Researcher: An isoleucine, with asparagines close by on either side, marks the site on our target, a DUF6924 domain-containing protein from Actinomycetes.

The target sequence is: MTKLLPETPAVPVVRTDFSDQAAWERVKAGIGWVTPDEFKADVTFVDDPTFEGVPVADLLERLPKGGGHALLLVVDETTIRSPEYPVLVVDLGSEPDPEDDWPGEPAGRSFRALPHTIQEIENNLSIANMDWEEFADDVDDDGVRRQHMLYGGVENLADAKAVG

The starting minibinder, 78 residues long, is: SEEEARQEYAKSQAREILEEIRASSLDHLSPEDRRFVERAADYLQAVARGGESALASFRPDKRKSRARIERIRRLLRQ

A model of the two together, with the target as the first chain:
């Protein structure tokens, strides 16, 4: 019997690679980055070894009924083994809503993003402020989104630490 | 200027929606809907205060932003 992902109060970040605990901690810190104007990604980390090695297609089938999140974040082998820790961002889609003339979108689309960029991706998709394509179509040639819309690349985070 | 006018319009819209949310009870909403409204309110408060990130992304005339505002209002009417 396949174990379902837990219901989570915030967007789930599912760990599927358990080979490097220190890298996992760095990824969590990056996802948890707080912007200069005090926004952060609203996520729940799912750090459960029973999901080790589970591919995204299977994770999508294991989502709890009634979860209601706009996206799923996956920290997999690619994330852990890459020096930039590109996190997999998975669109969970939406159901049609005839009252709003909303046709819905299918689940399963994905792209990679550096941890500090997760803040704007999660915030804006969770409240339907921006469209999936505004992030997914703004990736580098290798499929990785590296730039935060306002704060740029990871190198600019040091400037955000200036004392007042 | 045109950008200054856009920002003032955005702030004004954010304040209006915030007042509607604050005047309503959210106790009848599902956990998901309540979380959506509460997250949207935090964002709108940042817009109203002139937060750079929030102002840059808030476009009340865009179709998706209008749909979000209508979803909030519909949820408040339940």
């Amino acid at each position: 019997m396949t174990k379902l992902l837990p219901e989570t109060p915030a967007v789930p970040v599912v760990r599927t690679d358990f080979s490097d605990q220190a890298a996992w901690e760095r990824v969590k810190a990056g996802i948890g980055w707080v912007t200069p104007d005090e926004f952060k990604a609203d996520v729940t980390f799912v750090d459960d070894p029973t999901f080790e090695g589970v591919p995204v297609a299977d994770l999508l089938e294991r989502l709890p009924k009634g979860g209601g999140h706009a996206l799923l974040l996956v920290v997999d082998e690619t994330t852990i083994r890459s020096p930039e820790y590109p996190v997999l961002v998975v669109d969970l889609g939406s159901e049609p809503d005839p009252e709003d003339d909303w046709p819905g979108e299918p689940a399963g689309r994905s792209f990679r993003a550096l941890p500090h960029t997760i803040q704007e991706i999660e915030n804006n998709l969770s409240i339907a402020n921006m469209d999936w394509e505004e992030f997914a179509d703004d990736v580098d040639d290798d499929g990785v989104r590296r730039q935060h819309m306002l704060y740029g690349g990871v190198e600019n985070l040091a400037d955000a630490k200036a004392v007042g | 200027s045109e950008e200054e006018a856009r920002q003032e319009y955005a702030k004004s819209q954010a304040r209006e929606i915030l007042e509607e949310i604050r005047a309503s009870s959210l106790d009848h909403l599902s956990p998901e809907d309540r979380r959506f409204v509460e997250r949207a309110a935090d964002y709108l408060q940042a817009v109203a205060r002139g937060g750079e990130s929030a102002l840059a992304s808030f476009r009340p005339d865009k179709r998706k932003s209008r749909a979000r505002i209508e979803r909030i209002r519909r949820l408040l009417r339940q």

Modeller: All the structures and binding effects here come from computation, not measurement.

Researcher: The first design is S53I/S65Q, in binder helices 3 and 4. The start has no reliable pose, so neither serine has contacts to describe. Tell me plainly whether the pair helps or harms binding.

Modeller: It is predicted to harm. This design also lacks a dependable pose, so contacts cannot explain why. The start remains the current lead.

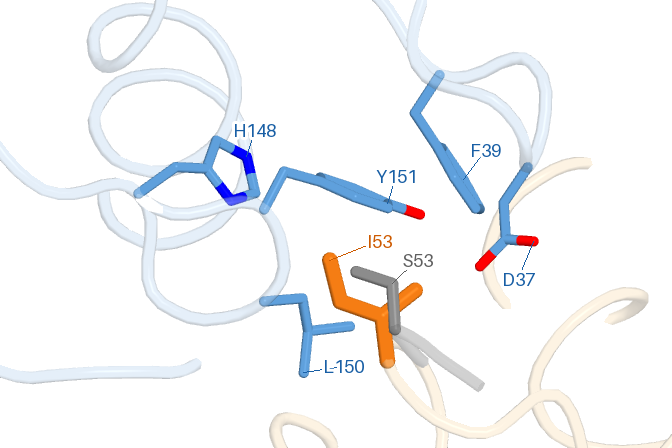
S53I near target D37, F39 and L150, with the old side chain gray, the new one orange and target residues blue. In every panel, a dashed line is a polar contact in that particular model; the text goes by what most predictions agree on, which may be fewer bonds.

Researcher: True or false: S53Q/S57T, replacing two serines in helix 3, would outperform the start.

Modeller: True, by prediction, and it becomes the current lead. Binder Q53 makes a backbone hydrogen bond with target D37, hydrogen-bonds to Q119 and rests against F39 and L150. Binder T57 grazes target N124, N129 and M149. This comparison alone cannot divide the credit.

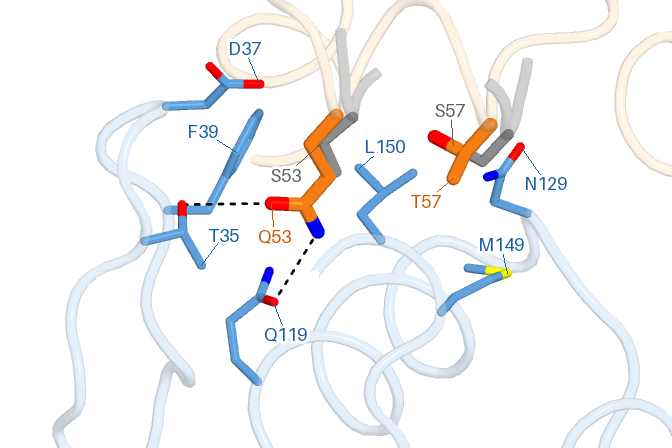
S53Q/S57T with target D37, F39, Q119, N129 and L150.

Researcher: In helix 2, binder R35 contacts target P9 and A10 and forms a salt bridge with D42. In helix 4, binder R68 lies against target I127 and hydrogen-bonds to N129. Would dropping R35M/R68F mean missing a better binder?

Modeller: No, predicted binding is about the same. Binder M35 only brushes target P9, F68 keeps the contact with target I127, and Q53 loses its hold on target D37 and L150. The swaps could be neutral or could cancel out. Neither is kept.

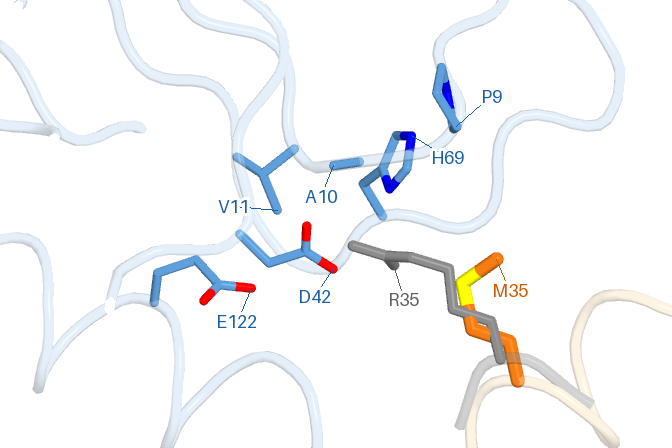
R35M with target P9, A10 and D42.

Researcher: Binder K64, in helix 4, forms a salt bridge with target D131. Does K64S help or harm?

Modeller: Neither, really, in the prediction, so the lysine stays. The serine skims target A128, N129, D131 and E134. Perhaps the bridge is worth little, as is common where water competes for the charges.

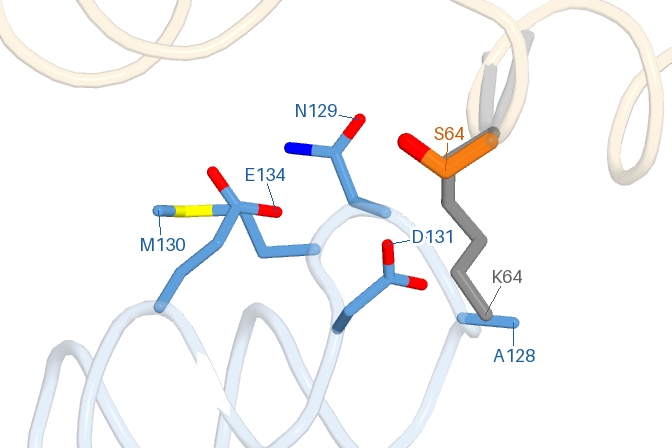
K64S with target A128, N129, D131 and E134.

Researcher: Q53V/R68Y changes the glutamine beside target D37 and Q119, and the arginine on target I127 and N129. True or false: it would beat the current lead.

Modeller: False, it is expected to underperform, and no clear pose emerges. Valine has no side-chain hydrogen bonds and suits helices poorly, but either swap could be responsible.

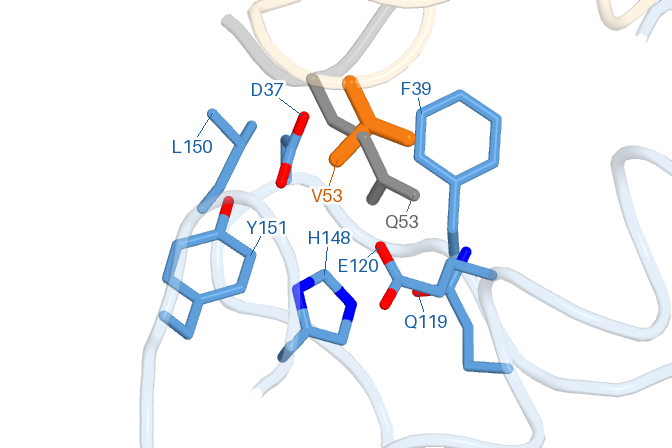
Q53V with target D37, F39, Q119 and L150.

Researcher: Binder A46, in helix 2, sits against target F39. I'm tempted to drop A46W from the panel. Would I miss a better binder?

Modeller: No, drop it; predicted binding declines and the binder's placement becomes uncertain. Alanine probably allows a close approach to that ring, leaving too little room for tryptophan.

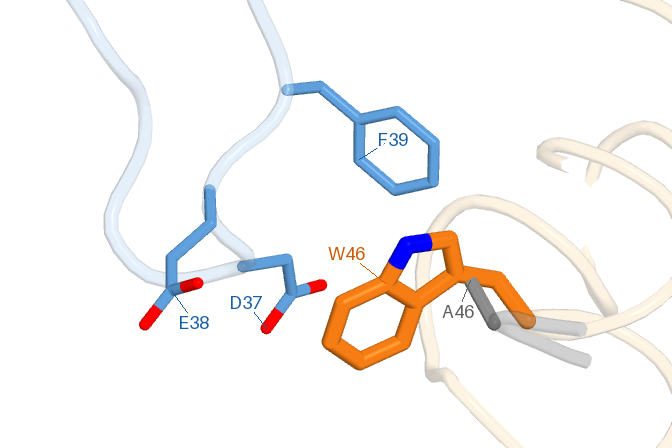
A46W with target D37, E38 and F39.

Researcher: Binder A54 in helix 3 just reaches target D37, and binder K62, in a loop, just reaches target E134. Does A54L/K62Q help or harm?

Modeller: It harms modelled binding, leaving no trustworthy pose. Added bulk and a lost positive charge arrive together, so this design cannot separate them.

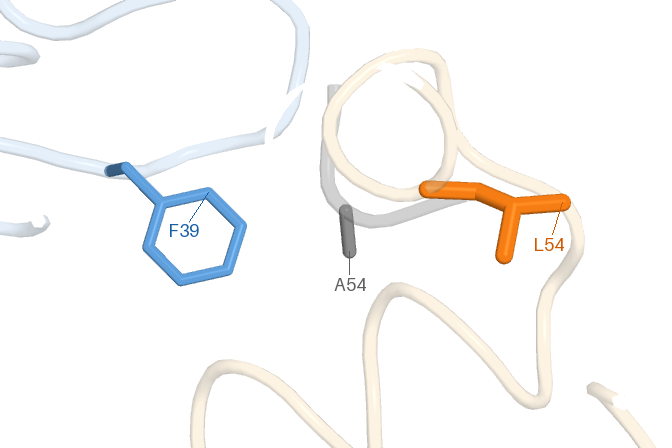
A54L beside target F39.

Researcher: Binder R39, in helix 2, forms salt bridges with target D42 and E122. True or false: R39Y would outperform the current lead.

Modeller: False, it is predicted to do worse, with no settled pose. Tyrosine is uncharged, so it likely leaves those two acids without a suitable partner.

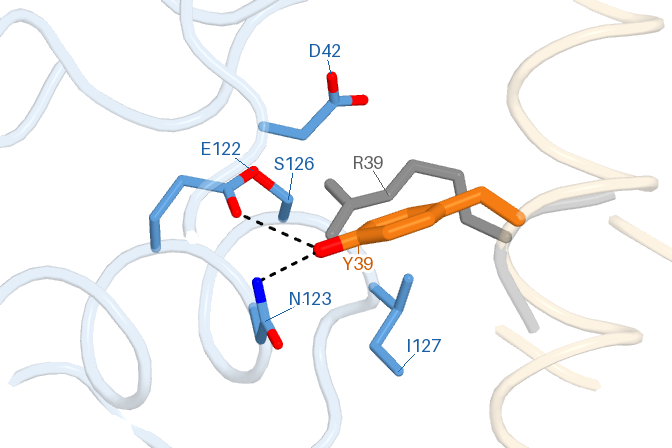
R39Y with target D42, E122 and I127.

Researcher: Q53S restores the starting serine where glutamine meets target D37, F39, Q119 and L150. Would skipping it cost me a better binder?

Modeller: No, it is expected to bind about the same, and the glutamine stays. Serine retains the backbone hydrogen bond with target D37 and the contact with L150. Since this design differs from the start only by S57T, the threonine probably supplies much of the earlier gain, though its light contacts don't explain how.

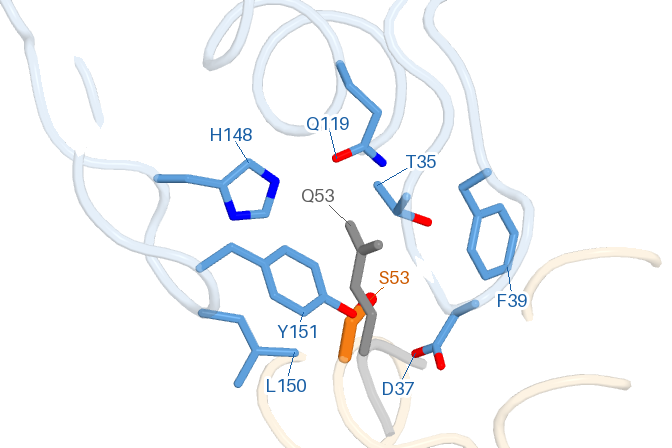
Q53S with target D37, F39, Q119 and L150.

Researcher: Now take A54L alone, at the alanine that grazes target D37. Plainly, does it help or harm?

Modeller: It harms, according to the prediction, and the pose is again unresolved. Leucine is therefore damaging without K62Q. I suspect crowding: a residue with little contact may still have no room to grow.

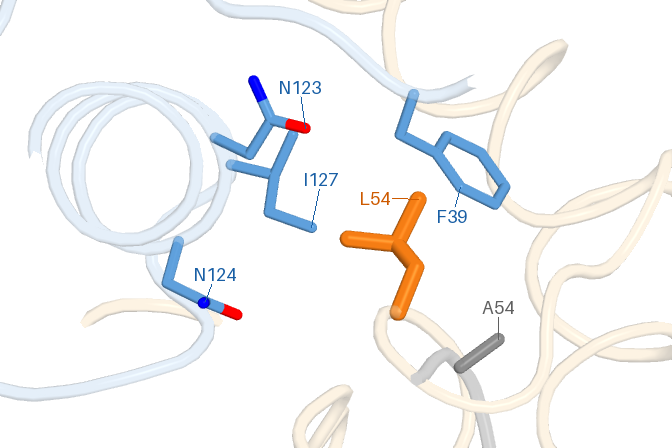
A54L with target F39, N123, N124 and I127.

Researcher: Q53V/R68N again replaces the glutamine by target D37 and the arginine on target I127. True or false: it would bind better than the current lead.

Modeller: False, computed binding is worse, with no reliable contacts to read. Every design with valine or isoleucine at binder position 53 has fallen behind, suggesting that branching near the backbone fits badly there. Each carries a second swap, however.

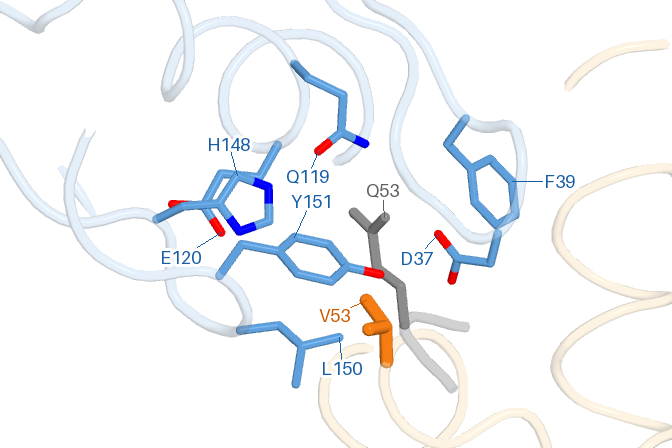
Q53V with target D37, F39, Q119 and Y151.

Researcher: In helix 2, binder F36 leans on target I127, while binder R39 pairs with target D42 and E122. If I drop F36M/R39H, do I miss an improvement?

Modeller: No, drop it; binding is predicted to weaken, and no firm pose remains. Histidine is shorter than arginine and mostly neutral, so lost charge pairing would fit both this result and R39Y. Removing the phenylalanine ring may also contribute.

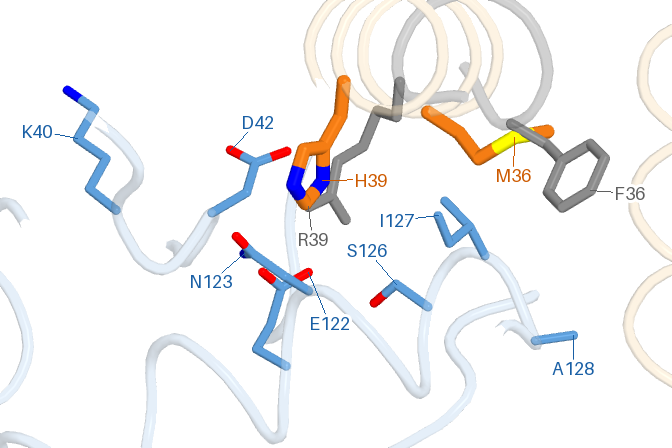
F36M/R39H with target D42, E122 and I127.

Researcher: R68M changes only the arginine that lies on target I127 and hydrogen-bonds to N129. Does it help or harm?

Modeller: It helps greatly in the prediction, and this design becomes the current lead. Methionine nestles against target I127 and N129. Binder Q53 and S65 gain hydrogen bonds to target D37 and N129 respectively, and binder R63 gains a salt bridge with target D131. Binder R35 and Q53 lose their packing against target P9 and L150. A flexible, nonpolar side chain probably covers the isoleucine without the cost of partly burying a charge.

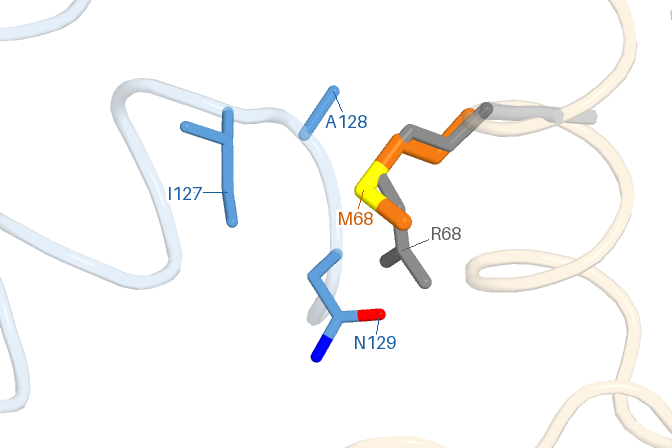
R68M with target I127, A128 and N129.

Researcher: Binder K64 now lies along target A128 through D131, keeping its salt bridge to D131. True or false: K64S would outperform this current lead.

Modeller: True, it is predicted to bind better, and it is carried forward. Serine hydrogen-bonds to the backbone of target N129 and touches M130. Binder S65 also bonds to that backbone, and binder K62 forms a salt bridge with target E134. The same swap made no real difference before R68M, so methionine may seat the helix where a short polar side chain can reach the target loop.

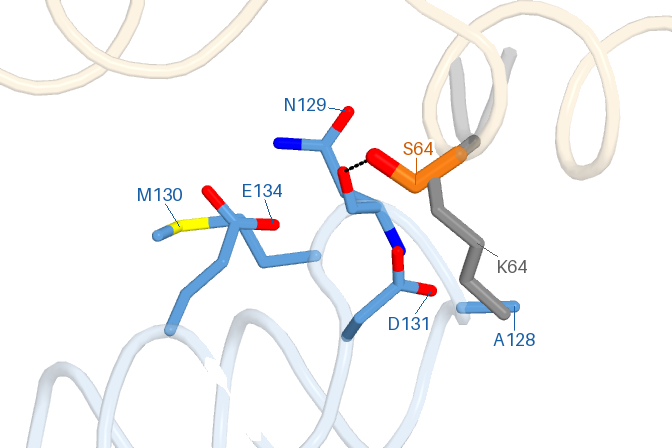
K64S with target N129, M130, D131 and E134.

Researcher: Binder G51, in the loop before helix 3, has no lasting contact with the target. Would leaving out G51S mean missing a better binder?

Modeller: Yes, keep it; modelled binding improves, making this the current lead. The serine hydrogen-bonds to target D37, and binder E52 adds a backbone hydrogen bond with the same residue. Binder Q53 trades a hydrogen bond to target D37 for one to T35, while binder S65 loses its bond to the backbone of target N129. Serine likely helps by giving the aspartate a hydroxyl partner, and it may also steady the loop.

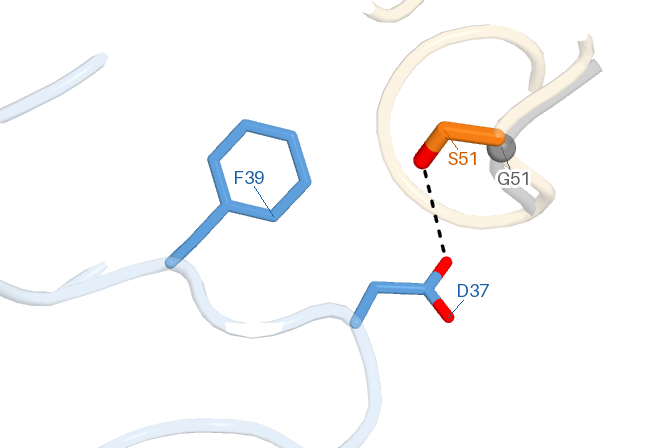
G51S with target D37 and F39.

Researcher: Binder M68 rests on target I127 and N129. Tell me plainly whether M68N helps or harms.

Modeller: It harms predicted binding severely, so methionine stays. Asparagine contacts target A128 instead. Binder T57 gains contact with target N124, but binder F36 loses target A128, and binder Q53 and S65 lose hydrogen bonds to target Y151 and N129 respectively. Being uncharged is apparently not enough here: asparagine is probably too short and polar to cover the isoleucine.

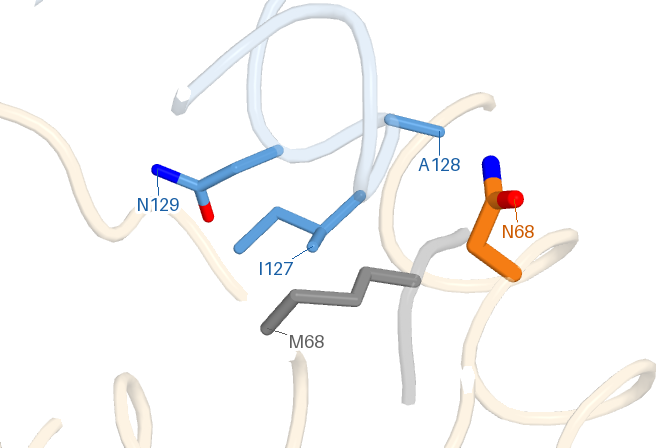
M68N with target I127, A128 and N129.

Researcher: Which design comes out best overall?

Modeller: The one carrying G51S/S53Q/S57T/K64S/R68M. It is predicted to bind far better than the start, with a confidently modelled interface.

Its sequence is: SEEEARQEYAKSQAREILEEIRASSLDHLSPEDRRFVERAADYLQAVARGSEQALATFRPDKRSSRAMIERIRRLLRQ

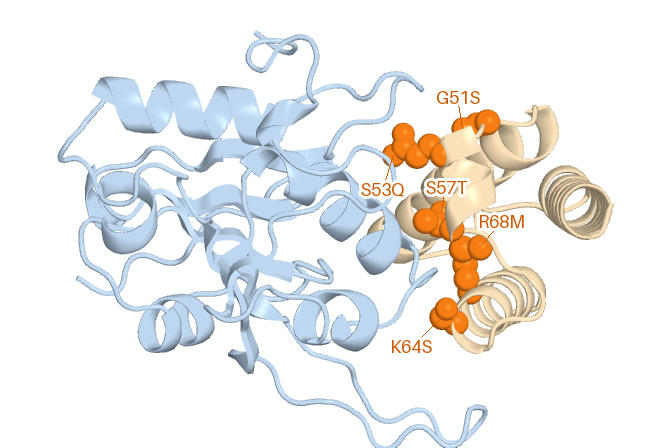
The whole final complex, with the target pale blue, the binder pale orange and side chains that differ from the start as orange spheres.

Researcher: What does this target want from a binder?

Modeller: The predictions favor nonpolar cover for target I127, supplied by binder F36, A40, Y43 and M68. The clearest preference is at binder position 68, where methionine far outdoes both arginine and asparagine.

Around that patch, they favor small hydroxyl-bearing residues: binder S51 facing target D37, and binder T57 and S64 against target N129 and M130, with S64 paying off only once M68 is present. Binder Q53 reaches target T35, Q119 and Y151, although serine does about as well there in an earlier design. Positive charges meet the target's acids, notably binder R39 between target D42 and E122. Binder K62, R63 and R74 also form salt bridges, but no design isolates their value.

The predictions argue against enlarging binder A46 or A54, removing the charge at position 39, or putting a short polar residue at 68. Less certainly, they also disfavor valine or isoleucine at binder position 53.